The target is an acyltransferase from Gammaproteobacteria.

Target sequence: MGFEVRHIFYKKTLKACGDNLRIHHGAYIVYPDVSIGNRCTIEENSIISLCDIGDDVIVAANVSIMSGGNQHETDNLNVKFHDSNLPLKRVKLGRNIWIGTHSVIMADLADGCILGAGAVLTKDATEINAIYAGVPAKLIRKRGA

Starting minibinder: NDAERLQRMYRDMSPETRRAVLIFMRYFGVNPADYGLNADDVDIDIDDPGFDFVAFQRALFSLPDDDFQFLLRLAQ

Folding the sequences together gives this model.
């Protein structure tokens, strides 16, 4: 299935979908209640859960944008995991972001950020134009220096 | 003609893919009955809570590109 056909499909089905979406083979958007801006690329096998994505975002291959990071009760030892279903948490990505391959995103990422390959973002990354990396992801430096 | 093409495509589909095509058509305002297809058993919407959007798009993306482009043209 080619890029144009997939783009037309998502323009008709998502909550919002901008122009020039390039979504590669094996990548899927899990819920229709997703917003994606203009000129975004989502590479192979990436899984996009409940989120808002700004303009000019590159999602490399094998990325998981997860909205279920708080889906199950973790601190009440008297509740089995299958017996707890907490609300999904929407992830918000800004504009002009580059997300490295094999990363996992469970929190918000500010405008202009790079998330290093293999990183796991568990807390909101609020510094704009910054590089975050590691497990858990930490601020490495500001871009442009 | 468009009805004959759609009926041929539909006949060769799995039950799962047939259901996805009927949901697609109804959601975009294309009446399956106008093409000789029975959608009386389809009573779910892309916007419904619990709708399996991944299974839906996998079924549609399993179609040959020409066939899915045909469906998209019907939905315009």
């Amino acid at each position: 299935m080619g890029f144009e056909v997939r783009h037309i499909f998502y323009k008709k089905t998502l909550k919002a979908c901008g122009d020039n979406l390039r979504i590669h083979h094996g990548a899927y958007i899990v819920y229709p209640d997703v917003s994606i801006g203009n000129r975004c690329t989502i590479e192979e096998n990436s899984i996009i859960s409940l989120c808002d994505i700004g303009d000019d975002v590159i999602v490399a291959a094998n990325v998981s944008i997860m909205s279920g990071g708080n889906q199950h009760e973790t601190d009440n030892l008297n509740v089995k995991f299958h017996d707890s279903n907490l609300p999904l948490k929407r992830v918000k990505l800004g504009r002009n972001i580059w997300i490295g391959t094999h990363s996992v995103i469970m929190a918000d990422l500010a405008d202009g950020c790079i998330l290093g390959a293999g990183a796991v973002l568990t807390k909101d990354a609020t510094e704009i134009n910054a590089i975050y990396a590691g497990v858990p992801a930490k601020l490495i430096r500001k871009r442009g220096a | 003609n468009d009805a004959e093409r759609l009926q041929r495509m539909y006949r060769d589909m799995s039950p799962e893919t047939r259901r996805a095509v009927l949901i697609f058509m109804r959601y975009f305002g294309v009446n399956p009955a106008d093409y000789g297809l029975n959608a009386d058993d389809v009573d779910i919407d892309i916007d419904d809570p619990g709708f399996d959007f991944v299974a839906f798009q996998r079924a549609l993306f399993s179609l040959p590109d020409d066939d899915f482009q045909f469906l998209l043209r019907l939905a315009q």

Every structure and outcome here comes from computational prediction rather than measurement.

Q: What does Gln57→Lys/Leu72→Val do to the binder?

A: Gln57, in helix 3, touches target Phe9, Tyr10 and Tyr28, and hydrogen-bonds to Tyr10 and the Ile29 backbone. Leu72, in helix 4, meets target Val5, Ile8 and Lys12. The variant ranks far worse than the parent sequence, meaning the best design so far, and has no reliable docked structure. Burying a charge among aromatic rings may be costly, though shortening Leu72 could also matter.

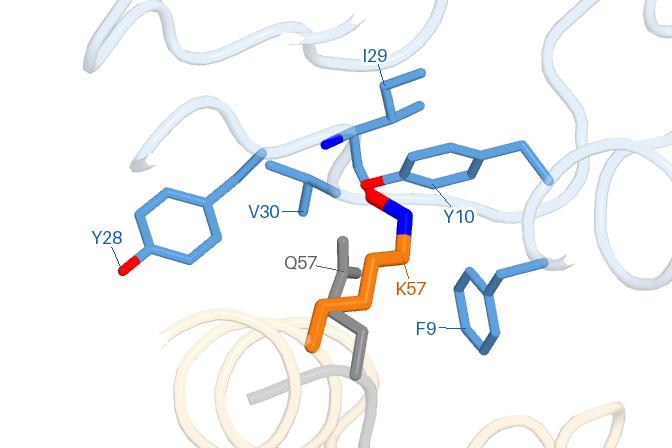
Gln57→Lys near target Phe9, Tyr10 and Tyr28, with the old side chain gray, the new one orange and target residues blue. The close-ups each come from a single predicted structure, whose polar contacts are dashed; the text goes by what most predictions agree on, which may be fewer bonds.

Q: How does Arg58→Lys/Asp65→Glu fare?

A: Arg58, in helix 3, rests against target Tyr28, while Asp65, in helix 4, touches target Met1 and hydrogen-bonds to its backbone. This pair ranks better and becomes the parent sequence. Lys58 keeps the Tyr28 contact. Glu65 reaches target Val5 as well as Met1 and bonds to the Gly2 backbone, so its extra carbon may improve the fit.

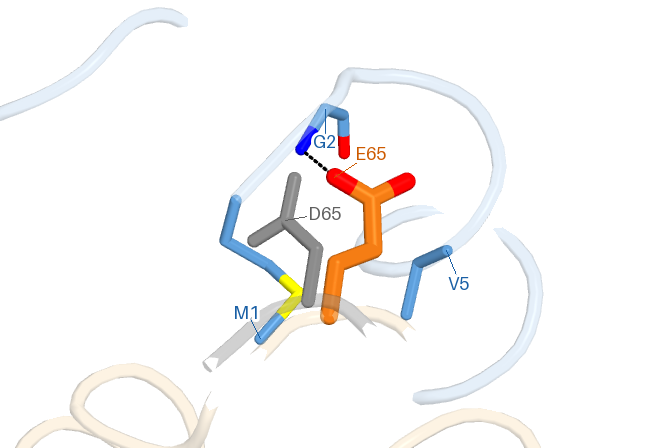
Asp65→Glu beside target Met1, Gly2 and Val5.

Q: What happens with Val54→Gly/Gln57→Gly?

A: Val54, in helix 3, contacts target Tyr28 and Val30, and Gln57 bonds to target Tyr10 and Ile29. The result ranks worse. Gly54 forms a backbone hydrogen bond with Ile29, but Gly57 only grazes target Phe9. New contacts elsewhere apparently cannot offset the lost side chains, and glycines may also loosen the helix.

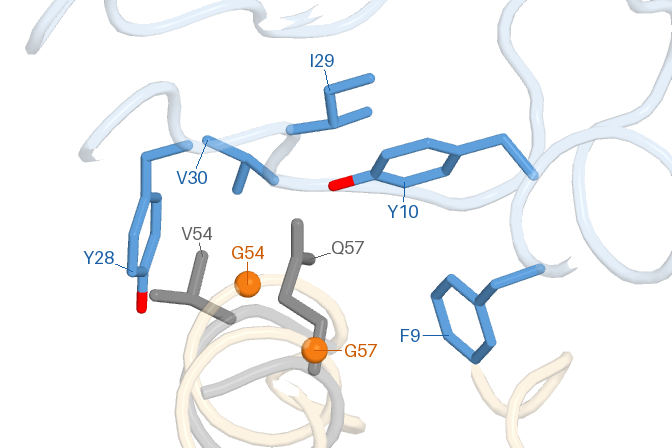
Val54→Gly/Gln57→Gly near target Phe9, Tyr10, Tyr28, Ile29 and Val30.

Q: And Phe28→Asn/Gln57→Thr?

A: Binder Phe28, in helix 2, lies against target Lys12 and Thr13, while Gln57 still bonds to target Tyr10 and Ile29. The variant ranks better, and both edits carry forward. Thr57 contacts target Phe9 and Tyr28 without those bonds, suggesting they are dispensable. Asn28 makes little contact, but binder Phe24 now meets target Phe9, Lys12 and Thr13. This repacking may explain the gain, which cannot be assigned to either edit alone.

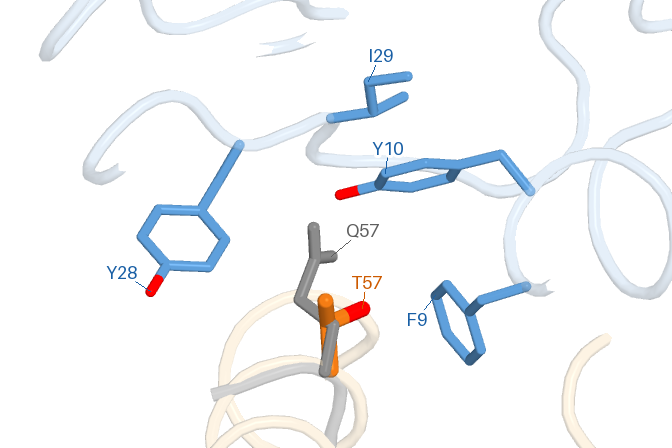
Gln57→Thr among target Phe9, Tyr10, Tyr28 and Ile29.

Q: Where does Leu63→Tyr/Gln76→Arg land?

A: Both are loop positions, with Leu63 brushing target Met1 and Gln76 brushing target Lys12. It ranks worse. The replacements stay just as peripheral, while binder Ile46 shifts from target Pro32 to Thr13. Arg76 might repel Lys12, but the contacts offer no clear explanation.

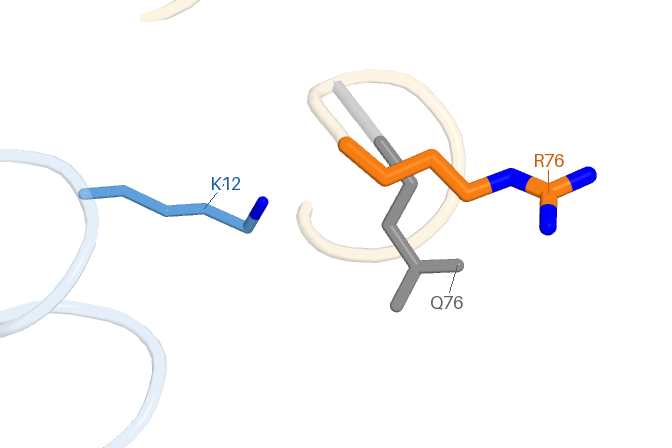
Gln76→Arg near target Lys12.

Q: What comes of Phe24→Leu/Phe61→Gln?

A: Phe24, in helix 2, covers target Phe9, Lys12 and Thr13. Phe61, in helix 3, covers target Met1, Arg6, Phe9 and Tyr10. Together the edits rank far worse. Leu24 hardly reaches the target, and Gln61 trades the ring's packing for a hydrogen bond to target Tyr28. Removing two rings from around Phe9 probably sacrifices too much buried nonpolar surface.

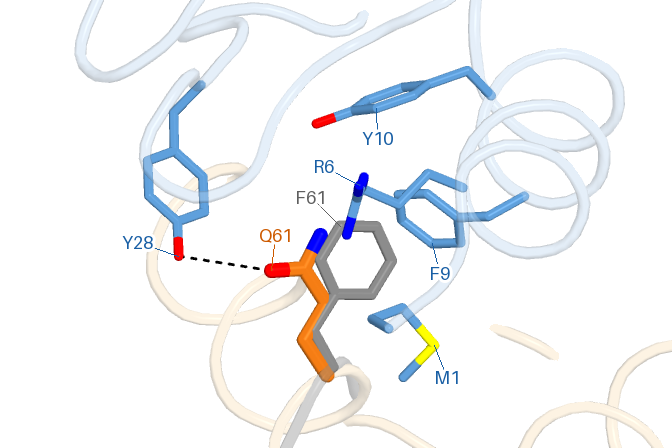
Phe61→Gln with target Met1, Arg6, Phe9, Tyr10 and Tyr28.

Q: How about Phe53→Met/Thr57→Met/Leu72→Asp?

A: Phe53, in helix 3, nestles between target Phe9, Tyr10, Thr13, Leu14 and the Val30–Pro32 loop. Thr57 touches target Phe9 and Tyr28, and Leu72 touches target Val5 and Ile8. The variant ranks far worse, and its placement is uncertain. Losing the ring and putting a carboxylate against nonpolar residues are both plausible causes.

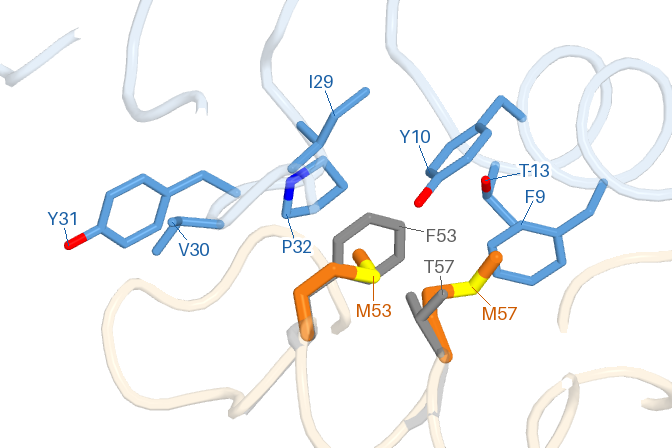
Phe53→Met/Thr57→Met overlaid on the earlier design's pose, near target Phe9, Tyr10 and Val30.

Q: What does Tyr27→Gln/Phe53→Met/Thr57→Met give?

A: Tyr27, in helix 2, skims target Lys12 and Thr13, while Phe53 and Thr57 both meet target Phe9. This too ranks far worse, with no dependable binding arrangement predicted. Leu72 is intact here, so suspicion falls on the shared methionine edits.

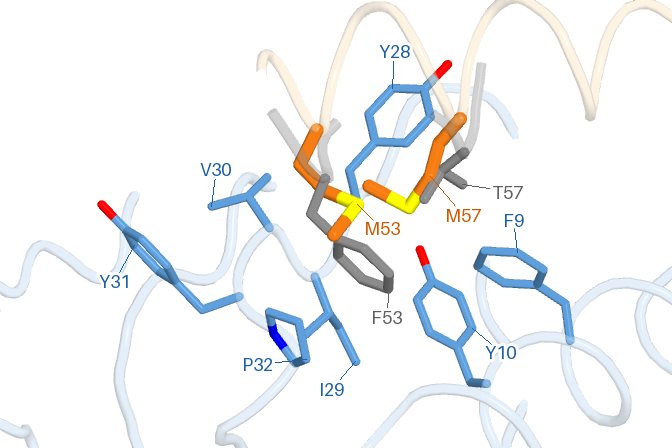
Phe53→Met/Thr57→Met near target Phe9, Tyr10 and Tyr28 through Pro32.

Q: And Phe53→Met/Thr57→Trp/Phe61→Gln?

A: All three original residues line one face of helix 3 and contact target Phe9. The combination ranks far worse and cannot be placed with confidence. A large ring at 57 apparently does not substitute for those at 53 and 61, and may crowd the site.

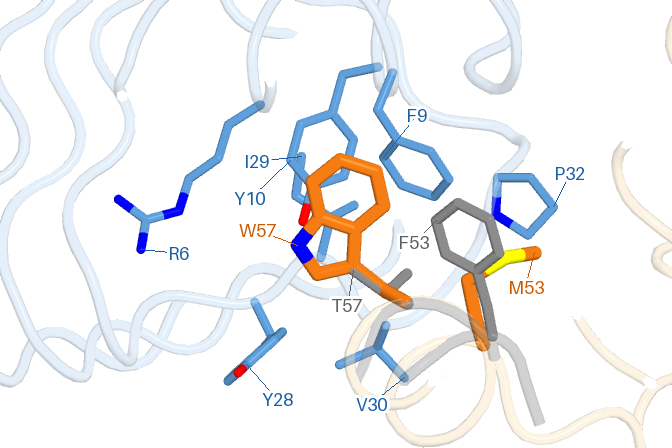
Phe53→Met/Thr57→Trp overlaid on the earlier design's pose, near target Phe9, Tyr10 and Tyr28.

Q: How does Tyr27→Arg/Phe56→Val/Lys58→Asn compare?

A: Tyr27 grazes target Lys12 and Thr13. In helix 3, Phe56 meets target Phe9 and Lys58 meets target Tyr28. The ranking is far worse. Arg27 bonds to the Thr13 backbone and reaches target Pro32, and Asn58 retains Tyr28, but Val56 makes no lasting contact. Uncovering part of Phe9 may be responsible, along with contacts lost by binder Ile46, Thr57 and Glu65.

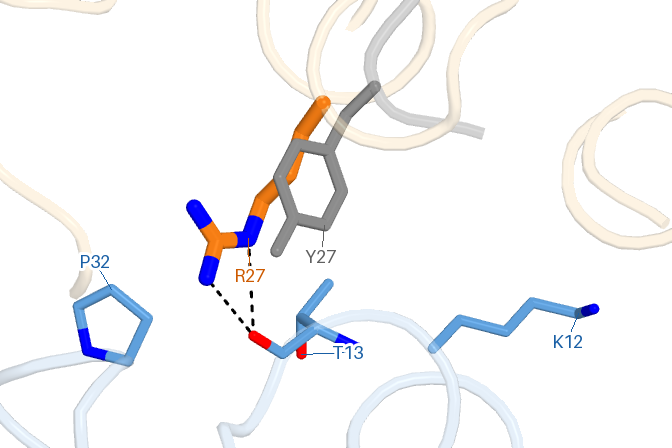
Tyr27→Arg beside target Lys12, Thr13 and Pro32.

Q: What happens with Tyr27→His/Phe68→Leu/Ala75→Asp?

A: Tyr27 sits loosely by target Lys12 and Thr13. Phe68, in helix 4, touches target Met1, Val5 and Phe9, and loop residue Ala75 bonds to Lys12 through its backbone. Ranking better, this variant becomes the parent sequence. His27 stays peripheral, Leu68 keeps Met1 and Val5, and Asp75 forms a salt bridge with Lys12, which also bonds to the binder's Leu72 backbone. Charge pairing is a likely contributor, though no variant isolates it.

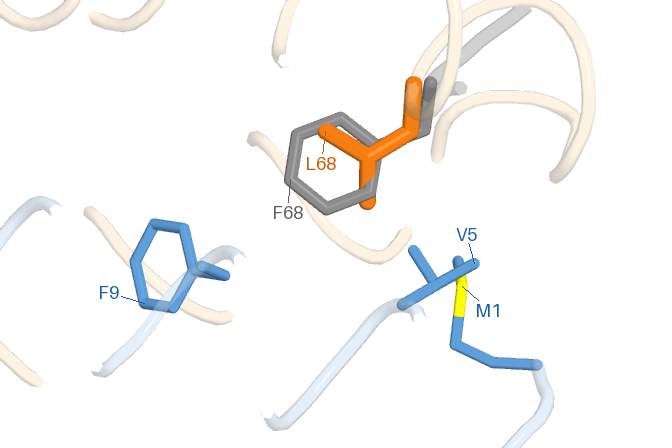
Phe68→Leu next to target Met1, Val5 and Phe9.

Q: What is the effect of Phe61→Met/Gln76→Asp?

A: Phe61 lies against target Arg6, Phe9 and Tyr10, while Gln76 scarcely reaches target Lys12. The variant ranks about the same and is not kept. Met61 contacts target Met1, Arg6 and Phe9, and Asp76 forms a salt bridge with Lys12. Methionine may be an adequate hydrophobic substitute, or the bridge may mask a loss.

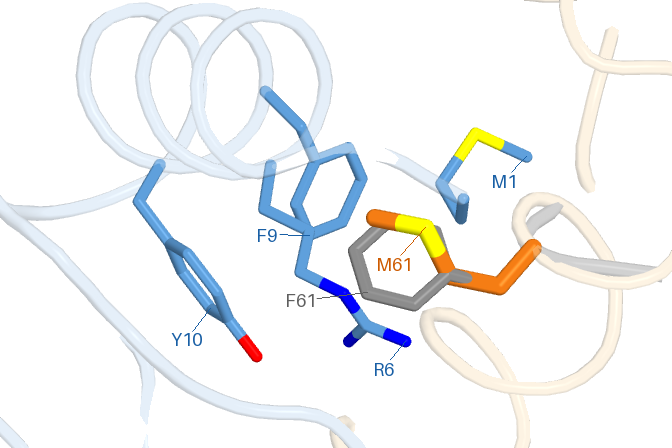
Phe61→Met among target Met1, Arg6, Phe9 and Tyr10.

Q: Where does Thr57→Met/Glu65→Ala land?

A: Thr57 touches target Phe9 and Tyr28, and Glu65 engages target Met1, Gly2 and Val5. The pair ranks worse. Met57 exchanges Tyr28 for target Tyr10, while Ala65 falls out of regular contact. Losing glutamate's packing and hydrogen bond probably hurts, and the longer side chain at 57 may too.

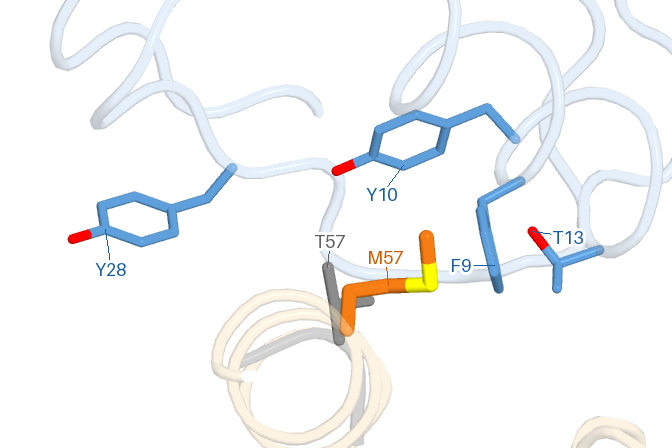
Thr57→Met near target Phe9, Tyr10, Thr13 and Tyr28.

Q: How about Leu60→Val/Leu68→Tyr?

A: Leu60, in helix 3, rests on target Phe9, and Leu68 on target Met1 and Val5. This variant ranks worse. Yet Val60 keeps its contact, and Tyr68 adds Phe9 plus hydrogen bonds to the Val5 and Phe9 backbones. Binder Phe24, Glu65 and Leu72 give up some packing, hinting at a disturbed fit, but the contacts do not settle the cause.

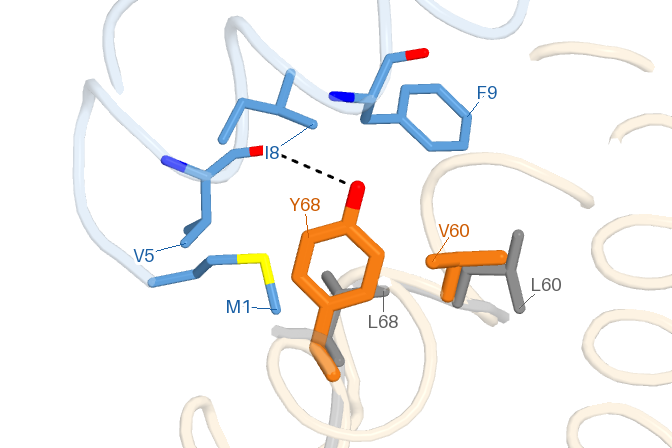
Leu60→Val/Leu68→Tyr beside target Met1, Val5, Ile8 and Phe9.

Q: What comes of His27→Leu/Phe61→Lys?

A: His27 brushes target Lys12 and Thr13, and Phe61 covers target Arg6, Phe9 and Tyr10. The edits rank far worse. Leu27 settles against Thr13, but Lys61 touches only target Met1 and Arg6, and binder Phe53 loses Phe9. A positive charge likely suits neither the aromatic patch nor the neighboring arginine.

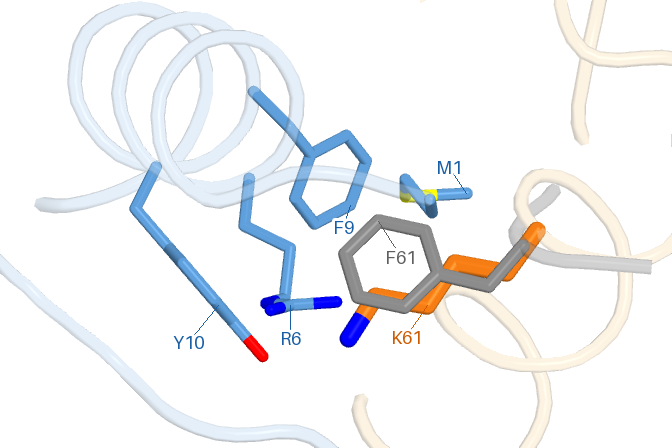
Phe61→Lys with target Met1, Arg6, Phe9 and Tyr10.

Q: How does Asp47→Val/Phe53→Ile/Phe61→Met fare?

A: Loop residue Asp47 grazes target Pro32, Phe53 spans the target's helix and loop, and Phe61 meets target Arg6, Phe9 and Tyr10. The variant ranks far worse. Val47 remains marginal, Met61 again swaps Tyr10 for target Met1, and Ile53 retains only target Val30, Tyr31 and Pro32. Since Met61 is tolerated alongside Asp76, the lost reach at 53 is the likeliest cause.

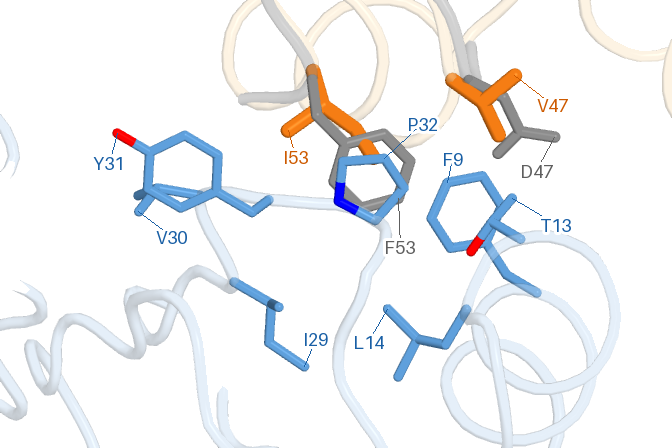
Asp47→Val/Phe53→Ile near target Phe9, Thr13, Leu14, Val30 and Pro32.

The best design carries Tyr27→His/Phe28→Asn/Gln57→Thr/Arg58→Lys/Asp65→Glu/Phe68→Leu/Ala75→Asp. It ranks far better than the start, with a confidently predicted interface.

Final sequence: NDAERLQRMYRDMSPETRRAVLIFMRHNGVNPADYGLNADDVDIDIDDPGFDFVAFTKALFSLPEDDLQFLLRLDQ

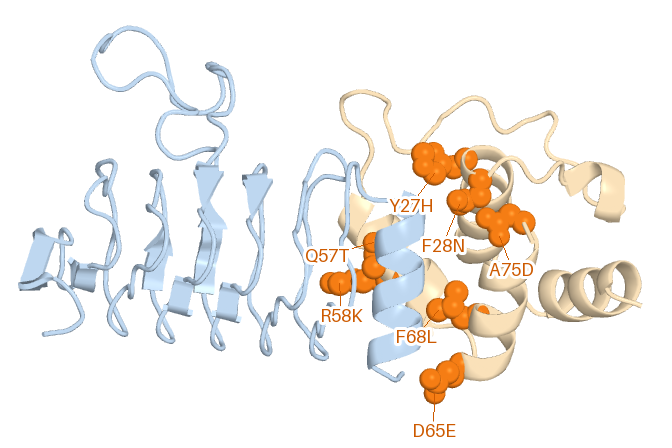
The final complex, with the target pale blue, the binder pale orange and side chains that differ from the start as orange spheres.

For this target, the predictions favor a largely hydrophobic cradle around its Phe9, built from binder Phe24, Phe53, Phe56, Thr57, Leu60, Phe61 and Leu72. Phe53 appears central, its ring linking the target's helix to the Val30–Pro32 loop. Position 61 suits a large nonpolar residue, phenylalanine or possibly methionine, and 57 suits compact threonine. Binder Ile46, Val54 and Lys58 extend the packing along the target's loop, while Leu68, Gln69 and Leu72 cover target Val5.

At the edges, the favored designs use acidic residues: Glu65 to reach the target's Gly2 backbone and Asp75 to pair with its Lys12.

Because the edits come in groups, the cautions are inferences. The predictions argue against removing the rings at binder positions 24, 53 and 56, placing polar or charged residues at 61, using glycine, lysine or bulky hydrophobic residues at 57, and shortening or charging Leu72. New hydrogen bonds do not appear to compensate for lost packing around the target's Phe9.